Nanobody design against a lipocalin-like protein

The target was a lipocalin-like domain-containing protein from Verrucomicrobiales.

Target sequence: MKNSSLLSLVLSSMFLLSGTSSRAENLAEILESAGLGTLIGTWVDQDTNGQAISLTYTWRIKDRVLGLSIKAPGDDSEGLIAVDPESGEVMQVSADENGGVGMGQWTEENGVATLILKTVDSDKKEETVKVSHRIENDQLIVGLQNSTTGDAGAITLVRKAE

Starting nanobody, numbered sequentially along the chain: QVQLVETGGGLVQPGGSLRLSCAASGFTGRVLGTGWARQVPGKGLEWVSYIKQSGSTYYQDSVKGRFTISRDNAKSTVYLQMNSLKPEDTAVYYCATLFIDSEDGEIRFSWGQGTQVTVSS

A model of the two together, with the target as the first chain:
Amino acid sequence: MKNSSLLSLVLSSMFLLSGTSSRAENLAEILESAGLGTLIGTWVDQDTNGQAISLTYTWRIKDRVLGLSIKAPGDDSEGLIAVDPESGEVMQVSADENGGVGMGQWTEENGVATLILKTVDSDKKEETVKVSHRIENDQLIVGLQNSTTGDAGAITLVRKAE
Amino acid sequence: QVQLVETGGGLVQPGGSLRLSCAASGFTGRVLGTGWARQVPGKGLEWVSYIKQSGSTYYQDSVKGRFTISRDNAKSTVYLQMNSLKPEDTAVYYCATLFIDSEDGEIRFSWGQGTQVTVSS
Repeated sequence: MKNSSLLSLVLSSMFLLSGTSSRAENLAEILESAGLGTLIGTWVDQDTNGQAISLTYTWRIKDRVLGLSIKAPGDDSEGLIAVDPESGEVMQVSADENGGVGMGQWTEENGVATLILKTVDSDKKEETVKVSHRIENDQLIVGLQNSTTGDAGAITLVRKAE
Repeated sequence: QVQLVETGGGLVQPGGSLRLSCAASGFTGRVLGTGWARQVPGKGLEWVSYIKQSGSTYYQDSVKGRFTISRDNAKSTVYLQMNSLKPEDTAVYYCATLFIDSEDGEIRFSWGQGTQVTVSS
């Protein structure tokens, strides 16, 4: 029995077992379960085709680390989304071009994927924002609720046409 | 019904000034911000400047230091003061307001009809 053949079998079994028996769900599986399996790509406001609002979701590390880029002139931001291995919760950290930062977690509210985000701006003003995502008819519906101010609204985004 | 009316466009020589006005009426929801986009001939629409309801402002890099946006809440009017105008500022300027529509909670734009600004050299 050659060492290279047995080692390959052991390594394959170890990776498969480690990946399936001890890990939390990967983020891609969680997105699929939440009805967000087609989230990857660029979503834009229909009126301006993304000049006002453009959201781009990309894998920064396939199936494990999701990047969010928001383009809104004067309010550009970047975020990273991953699963916390201790809690199994989907965590997000974000920062914007104005020096603001946010940290929060994705949960489910009434069957809808919802981010609860605590933000601190450069003047140290704190806000709590809820952000929901639904994909229906190839449209991304983003609900926004600022729990600090009471403002609430929704925007419907379409895939960017190239 | 929401209406935005732009005024103040026209023909001006390079280095001149214009002041655009955008008078708003008929809003039944919460206004999030108002600003100006321009349609440059042969190019797409681009944001020039806007002012959020909070008072925060944005300016495109090419107009910073030359253009100033301001708001008069008593008149429901937003102004764009354009100084040191250049031929590349030639465009149709549209006023736009982003608002939460009180009837369905949808965030929408309302647009004016546009006003022509021509900087002739």

All structures and changes in binding described here were predicted by computer, not measured at the bench.

1. Tyr50Phe/Tyr58Leu/Ile107Leu/Phe109Met ranked far worse than the parent (the best design so far, here the starting nanobody) and was dropped. In the parent, both CDR2 tyrosines lay against target Pro73. In CDR3, Ile107 covered the target's Gly153–Ile155 strand, and Phe109 touched target Asp47 and Ala52. The candidate could not be docked reliably. Its side chains were still hydrophobic, so their shape may have mattered, but no single change could be blamed.

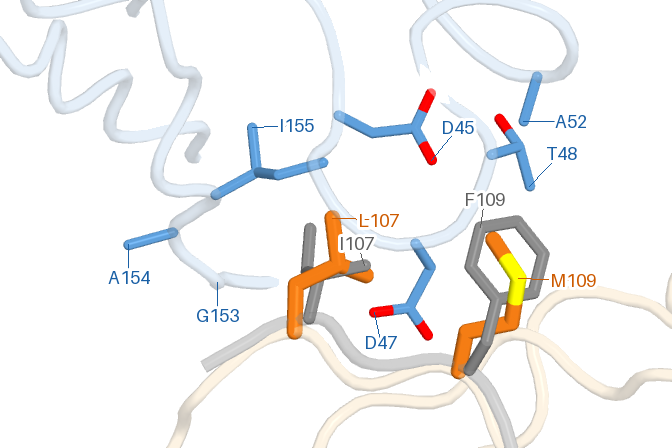
Phe109Met and Ile107Leu are overlaid on the parent's pose near target Asp47, Ala52 and Gly153–Ile155, with old side chains gray, new ones orange and target residues blue. In every panel, a dashed line is a polar contact in that particular model; some don't hold up in repeat predictions, and the text doesn't count them.

2. With Thr34Ser/Glu106Gln, computed binding went down, and the parent was kept. Glu106 in CDR3 had hydrogen-bonded to target Thr156, including its backbone, whereas Gln106 only rested against target Ala154. The bond from framework Trp111 to target Asp47 also disappeared. Position 34 in CDR1 had no stable contact in either form, so the lost hydrogen bonds were the more visible explanation.

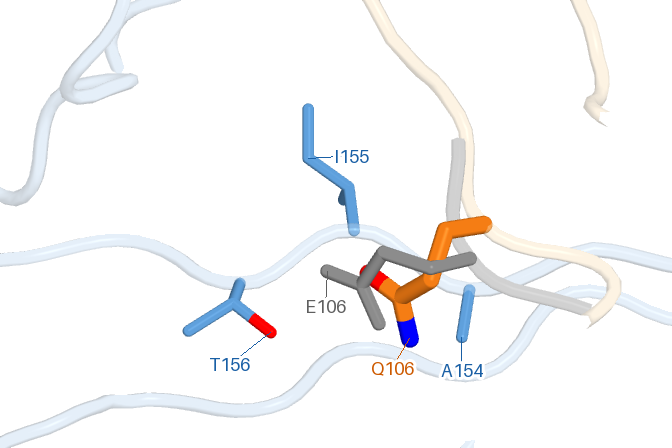
Glu106Gln is shown beside target Ala154, Ile155 and Thr156.

3. Ile100Leu/Ile107Thr gave a large predicted loss and was discarded. Ile100 in CDR3 had only grazed target Ala152 and Gly153, while Ile107 both covered the neighboring stretch of strand and made a backbone-to-backbone hydrogen bond with target Ala154. No dependable complex emerged. Threonine keeps isoleucine's branching but is smaller and polar, and probably covered this nonpolar patch less well.

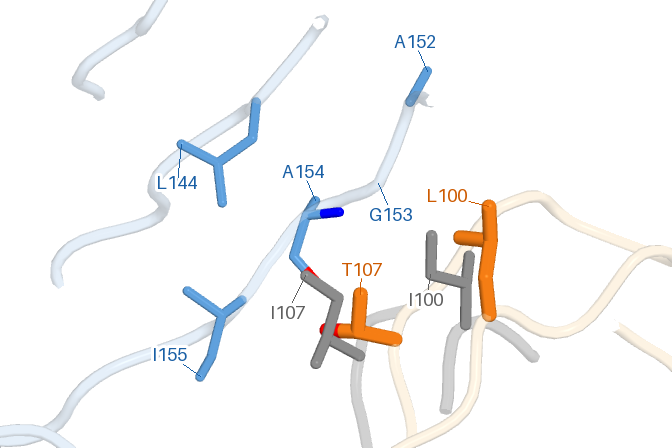
Ile107Thr and Ile100Leu are overlaid on the parent's pose near target Leu144 and Ala152–Ile155.

4. Arg30Lys/Leu32Phe/Ser54Asp/Glu106Gln ranked better and became the parent. Lys30 in CDR1 preserved arginine's salt bridge to target Asp151. Gln106 kept a hydrogen bond to target Thr156, though not the one to its backbone. Binder positions 32 and 54 made no lasting contact before or after, so the contacts did not explain the gain. Glu106Gln had also been in candidate 2, a reminder that a group's outcome cannot be assigned to each member.

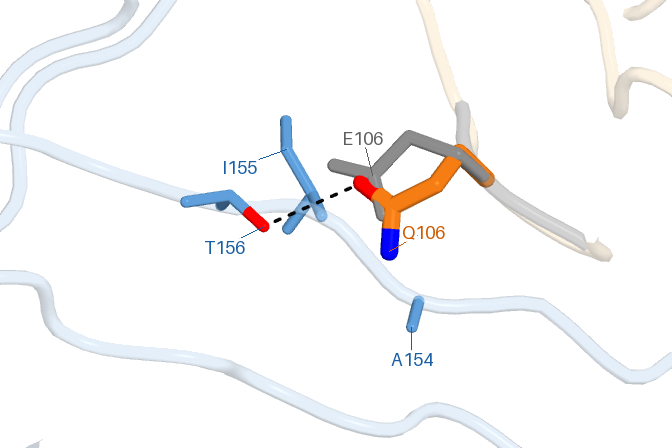
Glu106Gln is shown with target residues Ala154 to Thr156.

5. Lys52Arg/Tyr58Thr/Ile100Asp was strongly disfavored by the calculation, and the parent stood. Lys52 in CDR2 had formed a salt bridge with target Asp75, and Tyr58 had covered target Pro73 and Gly74. The candidate's placement was uncertain. Arginine retained the positive charge, but threonine removed a broad ring, and aspartate put a charge where isoleucine had brushed small, uncharged target residues. Any of these might have contributed.

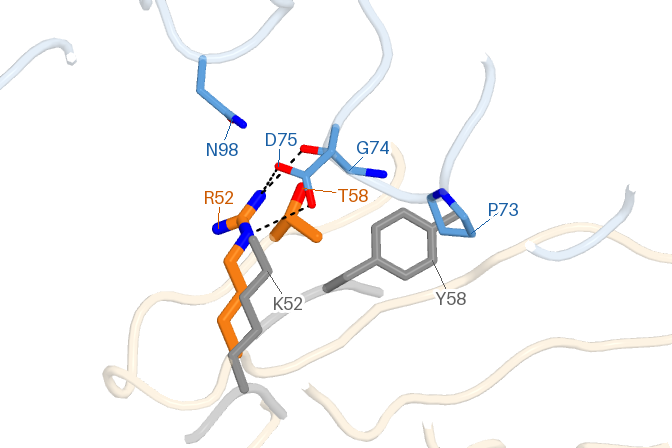
Lys52Arg and Tyr58Thr are shown near target Pro73, Gly74, Asp75 and Asn98.

6. The predicted effect of Lys30Arg/Lys52Tyr/Phe109Lys was strongly negative, so it was set aside. No convincing binding arrangement was found. Arg30 had already paired with target Asp151 in the starting design, making it the least likely cause. Tyr52, however, could not supply the charge that had matched target Asp75, and Lys109 placed a charged chain where phenylalanine had rested on target Ala52.

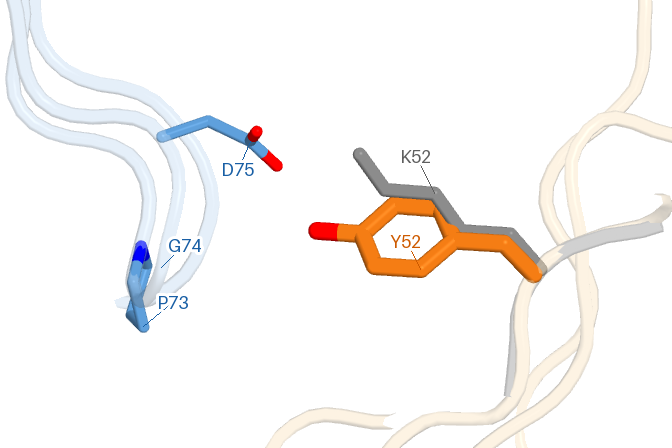
Lys52Tyr is overlaid on the parent's pose beside target Pro73, Gly74 and Asp75.

7. Tyr58Trp/Ile100Leu brought a predicted gain, and both changes were carried forward. Trp58 lay against target Gly74, giving up tyrosine's contact with Pro73, while Leu100 remained at the edge of the interface. Binder Phe109 now reached target Ile53 and Pro73. In exchange, binder Leu45, Ile107 and Trp111 lost interactions with target Thr48, Ala154 and Asp47, respectively. The better seating of Phe109 may have outweighed these losses, although neither change was tested alone.

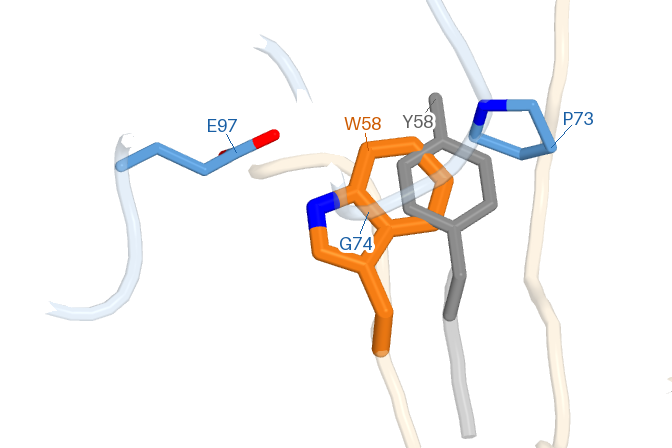
Tyr58Trp is shown near target Pro73, Gly74 and Glu97.

8. Computed binding fell sharply with Phe32Met/Tyr50Met, and neither change was kept. Tyr50 had rested against target Pro73, which Met50 only skimmed. Binder Phe109 left target Ile53 and Pro73 for Asp47 and Thr48, and binder Ile107 regained target Ala154. Aromatic rings stack well on proline, so the flexible methionine plausibly loosened this patch. Position 32 had no stable contact, but an indirect effect remained possible.

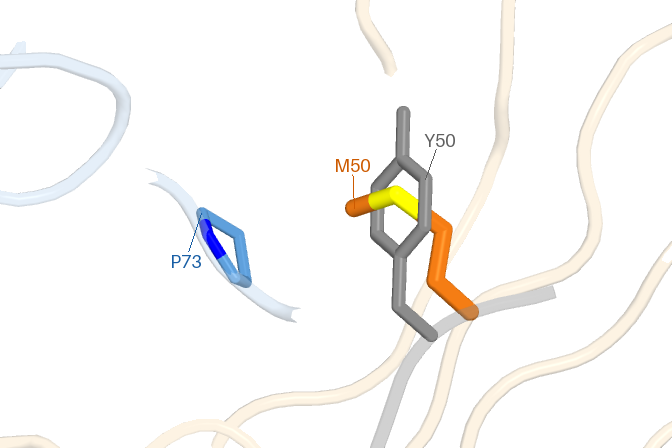
Tyr50Met is shown beside target Pro73.

9. Tyr50Phe/Lys52Phe/Leu100Gln/Phe109Lys ranked far below the parent and was discarded. The model could not place it with confidence. Phe50 kept a ring for target Pro73, but Phe52 removed the charge facing target Asp75, and Gln100 made a marginal contact polar. Lys109 replaced the ring that had touched target Ala52, Ile53 and Pro73, a nonpolar group of residues likely to suit a charge poorly.

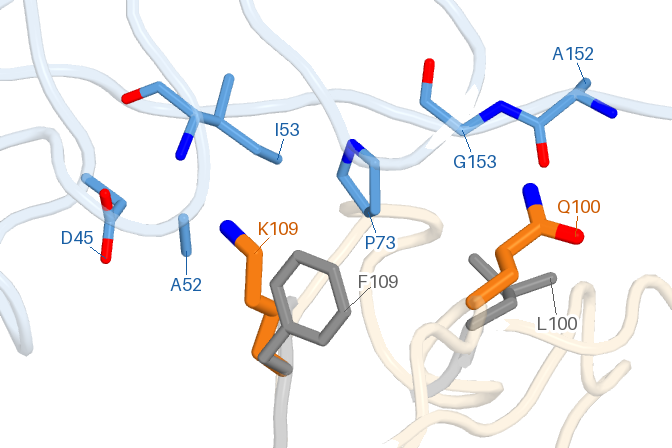
Phe109Lys and Leu100Gln are overlaid on the parent's pose near target Ala52, Ile53, Pro73, Ala152 and Gly153.

10. For Trp58Leu/Gly105Ile/Gln106Arg/Ile107Val the predicted loss was large, leaving the parent in place. Binder Gly105 and Ile107 had paired their backbones with target Ala154, while Gln106 hydrogen-bonded to target Thr156. The candidate had no trustworthy docked structure. Replacing glycine restricts the backbone, which may have disturbed this pairing. Val107 and Leu58 also offered less surface to the target's strand and Gly74, respectively.

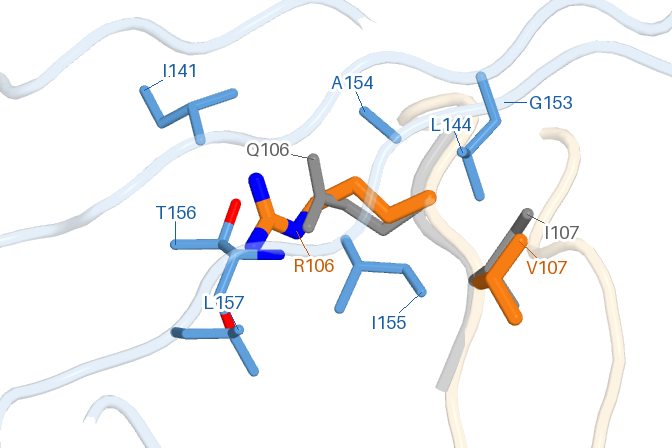
Ile107Val and Gln106Arg are overlaid on the parent's pose near target Leu144 and Gly153–Leu157.

11. The calculation heavily disfavored Tyr50Phe/Gly105Val/Ile107Thr/Phe109Met, which was not retained. Its position on the target was unresolved. Both CDR3 residues that had bonded to the backbone of target Ala154 were replaced, and the ring against target Ala52, Ile53 and Pro73 was removed. With these changes alongside it, Phe50 revealed little about whether the Tyr50 hydroxyl mattered.

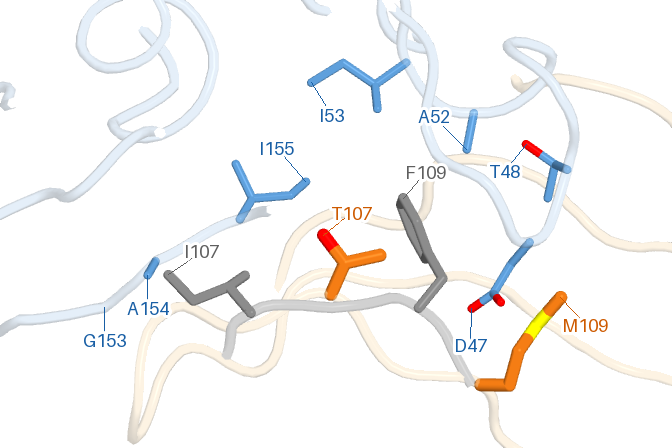
Ile107Thr and Phe109Met are shown near target Ala52, Ile53 and Gly153–Ile155.

12. Phe32Arg/Tyr50Met/Gly105Met/Gln106Val sent computed binding steeply down and was dropped. No reliable complex was obtained. Valine's side chain cannot hydrogen-bond to target Thr156 as glutamine's could, and Met105 added bulk beside target Ala154. The candidate also lacked the binder's rings at positions 32 and 50, as candidate 8 had, so several causes were plausible.

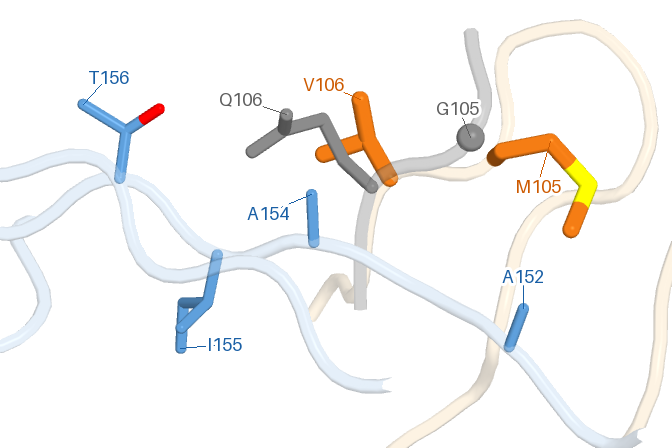
Gly105Met and Gln106Val are shown near target Ala152 and Ala154–Thr156.

13. Lys30Gln/Phe32Thr had a strongly negative predicted effect, and the parent was kept. Neutral Gln30 lost both the salt bridge and the close contact with target Asp151, and the nanobody shifted. Binder Trp47 left target Ala52, Phe109 traded target Pro73 for Asp47 and Thr48, and Ile107 picked up target Ala154. This suggested that the charge pair anchored CDR1, although Thr32, itself without a lasting contact, could have altered the loop.

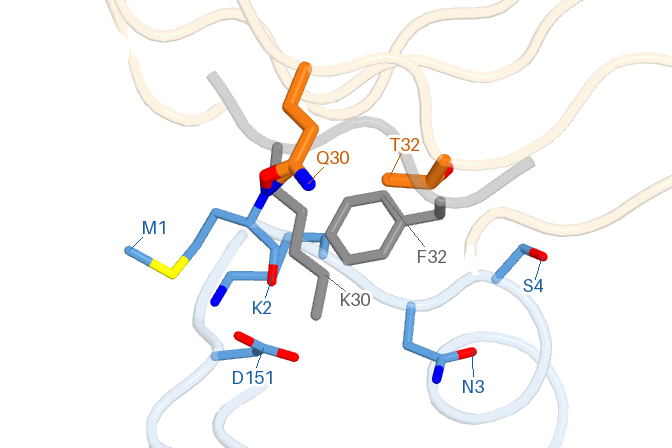
Lys30Gln and Phe32Thr are shown with target Asp151 and Met1–Ser4.

14. Lys52Asn/Trp58Gly/Leu100Arg/Phe109Ser ranked much worse and went no further. Its docking was too uncertain to give new contacts. The changes removed the charge paired with target Asp75, the ring over target Gly74 and the ring against target Ala52, Ile53 and Pro73. Small or neutral replacements probably could not fill those roles, and Arg100 evidently did not compensate.

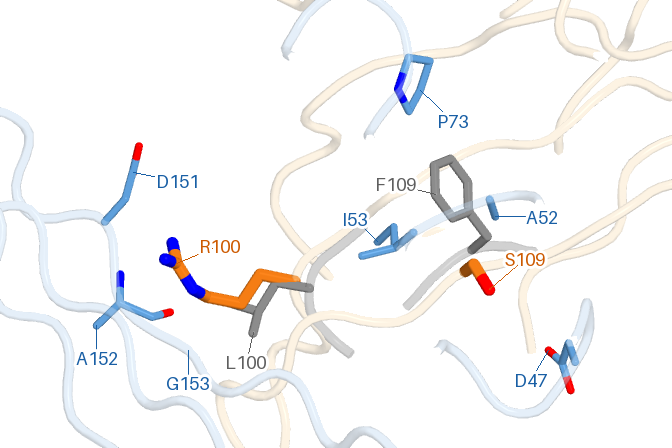
Phe109Ser and Leu100Arg are overlaid on the parent's pose near target Ala52, Ile53, Pro73 and Asp151–Gly153.

15. Trp58Tyr/Leu100Ile/Gln106Glu, which restored three starting residues, gave a predicted loss and was not adopted. Tyr58 touched target Pro73 rather than Gly74, Ile100 met target Gly153, and Glu106 kept the hydrogen bonds to target Thr156. Binder Ile107 and Trp111 recovered their interactions with target Ala154 and Asp47. However, binder Phe109 lost target Ile53 and Pro73, and Trp47 lost its bond to the backbone of target Gln51. This largely mirrored candidate 7, supporting the inference that the seating of Phe109 mattered.

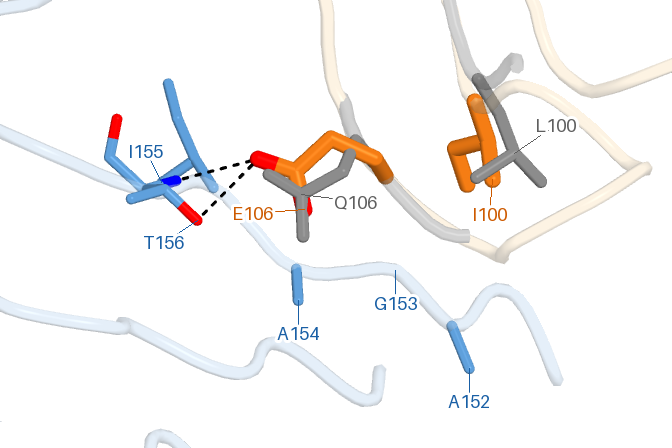
Gln106Glu and Leu100Ile are shown along target Ala152–Thr156.

16. With Phe32Val/Lys52Met, computed binding dropped a long way, so the parent remained. The model found no secure placement. Methionine resembles lysine in length but lacks its charge, pointing to the salt bridge with target Asp75 as a likely cause. Still, every replacement of binder Phe32 had also accompanied a large predicted loss, so a role for that ring in shaping CDR1 could not be excluded.

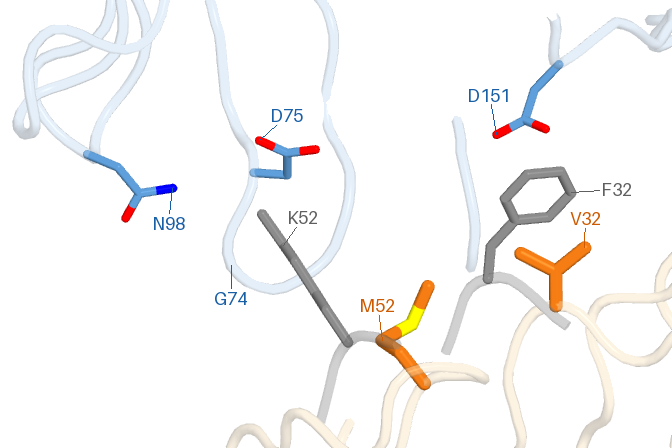
Lys52Met and Phe32Val are shown with target Gly74, Asp75, Asn98 and Asp151.

17. Thr34Ser/Gln53Asp/Glu103Tyr was favored by the calculation, and all three changes were kept. These binder positions lie in CDR1, CDR2 and CDR3, respectively, and none held a stable contact with the target before or after. Direct contacts therefore did not explain the predicted gain, though an effect on loop shape was possible.

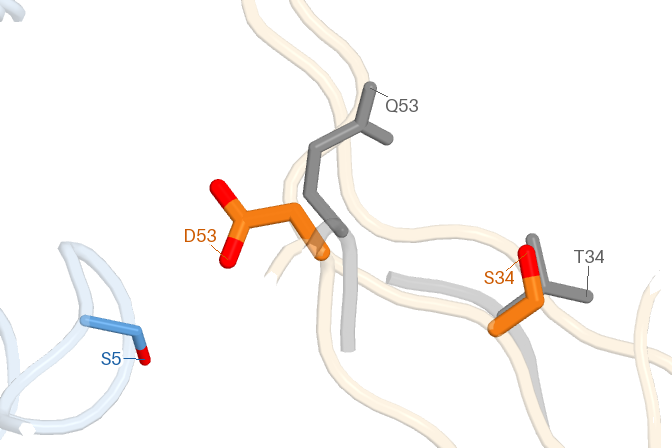
Gln53Asp and Thr34Ser are shown with target Ser5.

Candidate 17 was the best design overall, ranking far better than the start and having a confidently predicted interface. It carried Arg30Lys/Leu32Phe/Thr34Ser/Gln53Asp/Ser54Asp/Tyr58Trp/Ile100Leu/Glu103Tyr/Glu106Gln.

Final sequence: QVQLVETGGGLVQPGGSLRLSCAASGFTGKVFGSGWARQVPGKGLEWVSYIKDDGSTWYQDSVKGRFTISRDNAKSTVYLQMNSLKPEDTAVYYCATLFLDSYDGQIRFSWGQGTQVTVSS

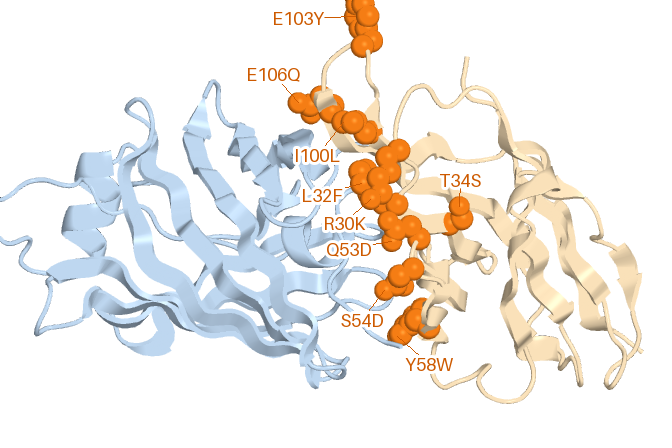
The final complex is shown with the target pale blue, the binder pale orange and side chains that differ from the start as orange spheres.

For this target, the predictions favored positive charges at binder positions 30 and 52, facing target Asp151 and Asp75. Lysine served at both, and arginine also made the salt bridge at 30. Along the target's Gly153–Thr156 strand, they favored backbone pairing through Gly105 and Ile107, with isoleucine's hydrophobic bulk and a hydrogen-bonding side chain at 106, either glutamine or glutamate.

Aromatic residues carried much of the remaining interface. Binder Tyr50 lay on target Pro73, and Phe109 on target Ala52 and Ile53. Binder Trp58 covered target Gly74 and, in the final model, hydrogen-bonded to target Glu97. Framework Leu45, Trp47 and Trp111, which were never varied, together met target Thr48, Gln51, Ala52 and Pro73.

The predictions disfavored candidates that neutralized either lysine, replaced Gly105, made position 107 smaller or polar, or put nonaromatic side chains at 50, 58 or 109. Replacing Phe32 was also associated with predicted losses, despite its lack of stable contact. Because changes always came in groups, these preferences remain inferences. The predicted gains all came from candidates that preserved the charges, rings and backbone pairing while making conservative changes at the interface or varying residues outside it.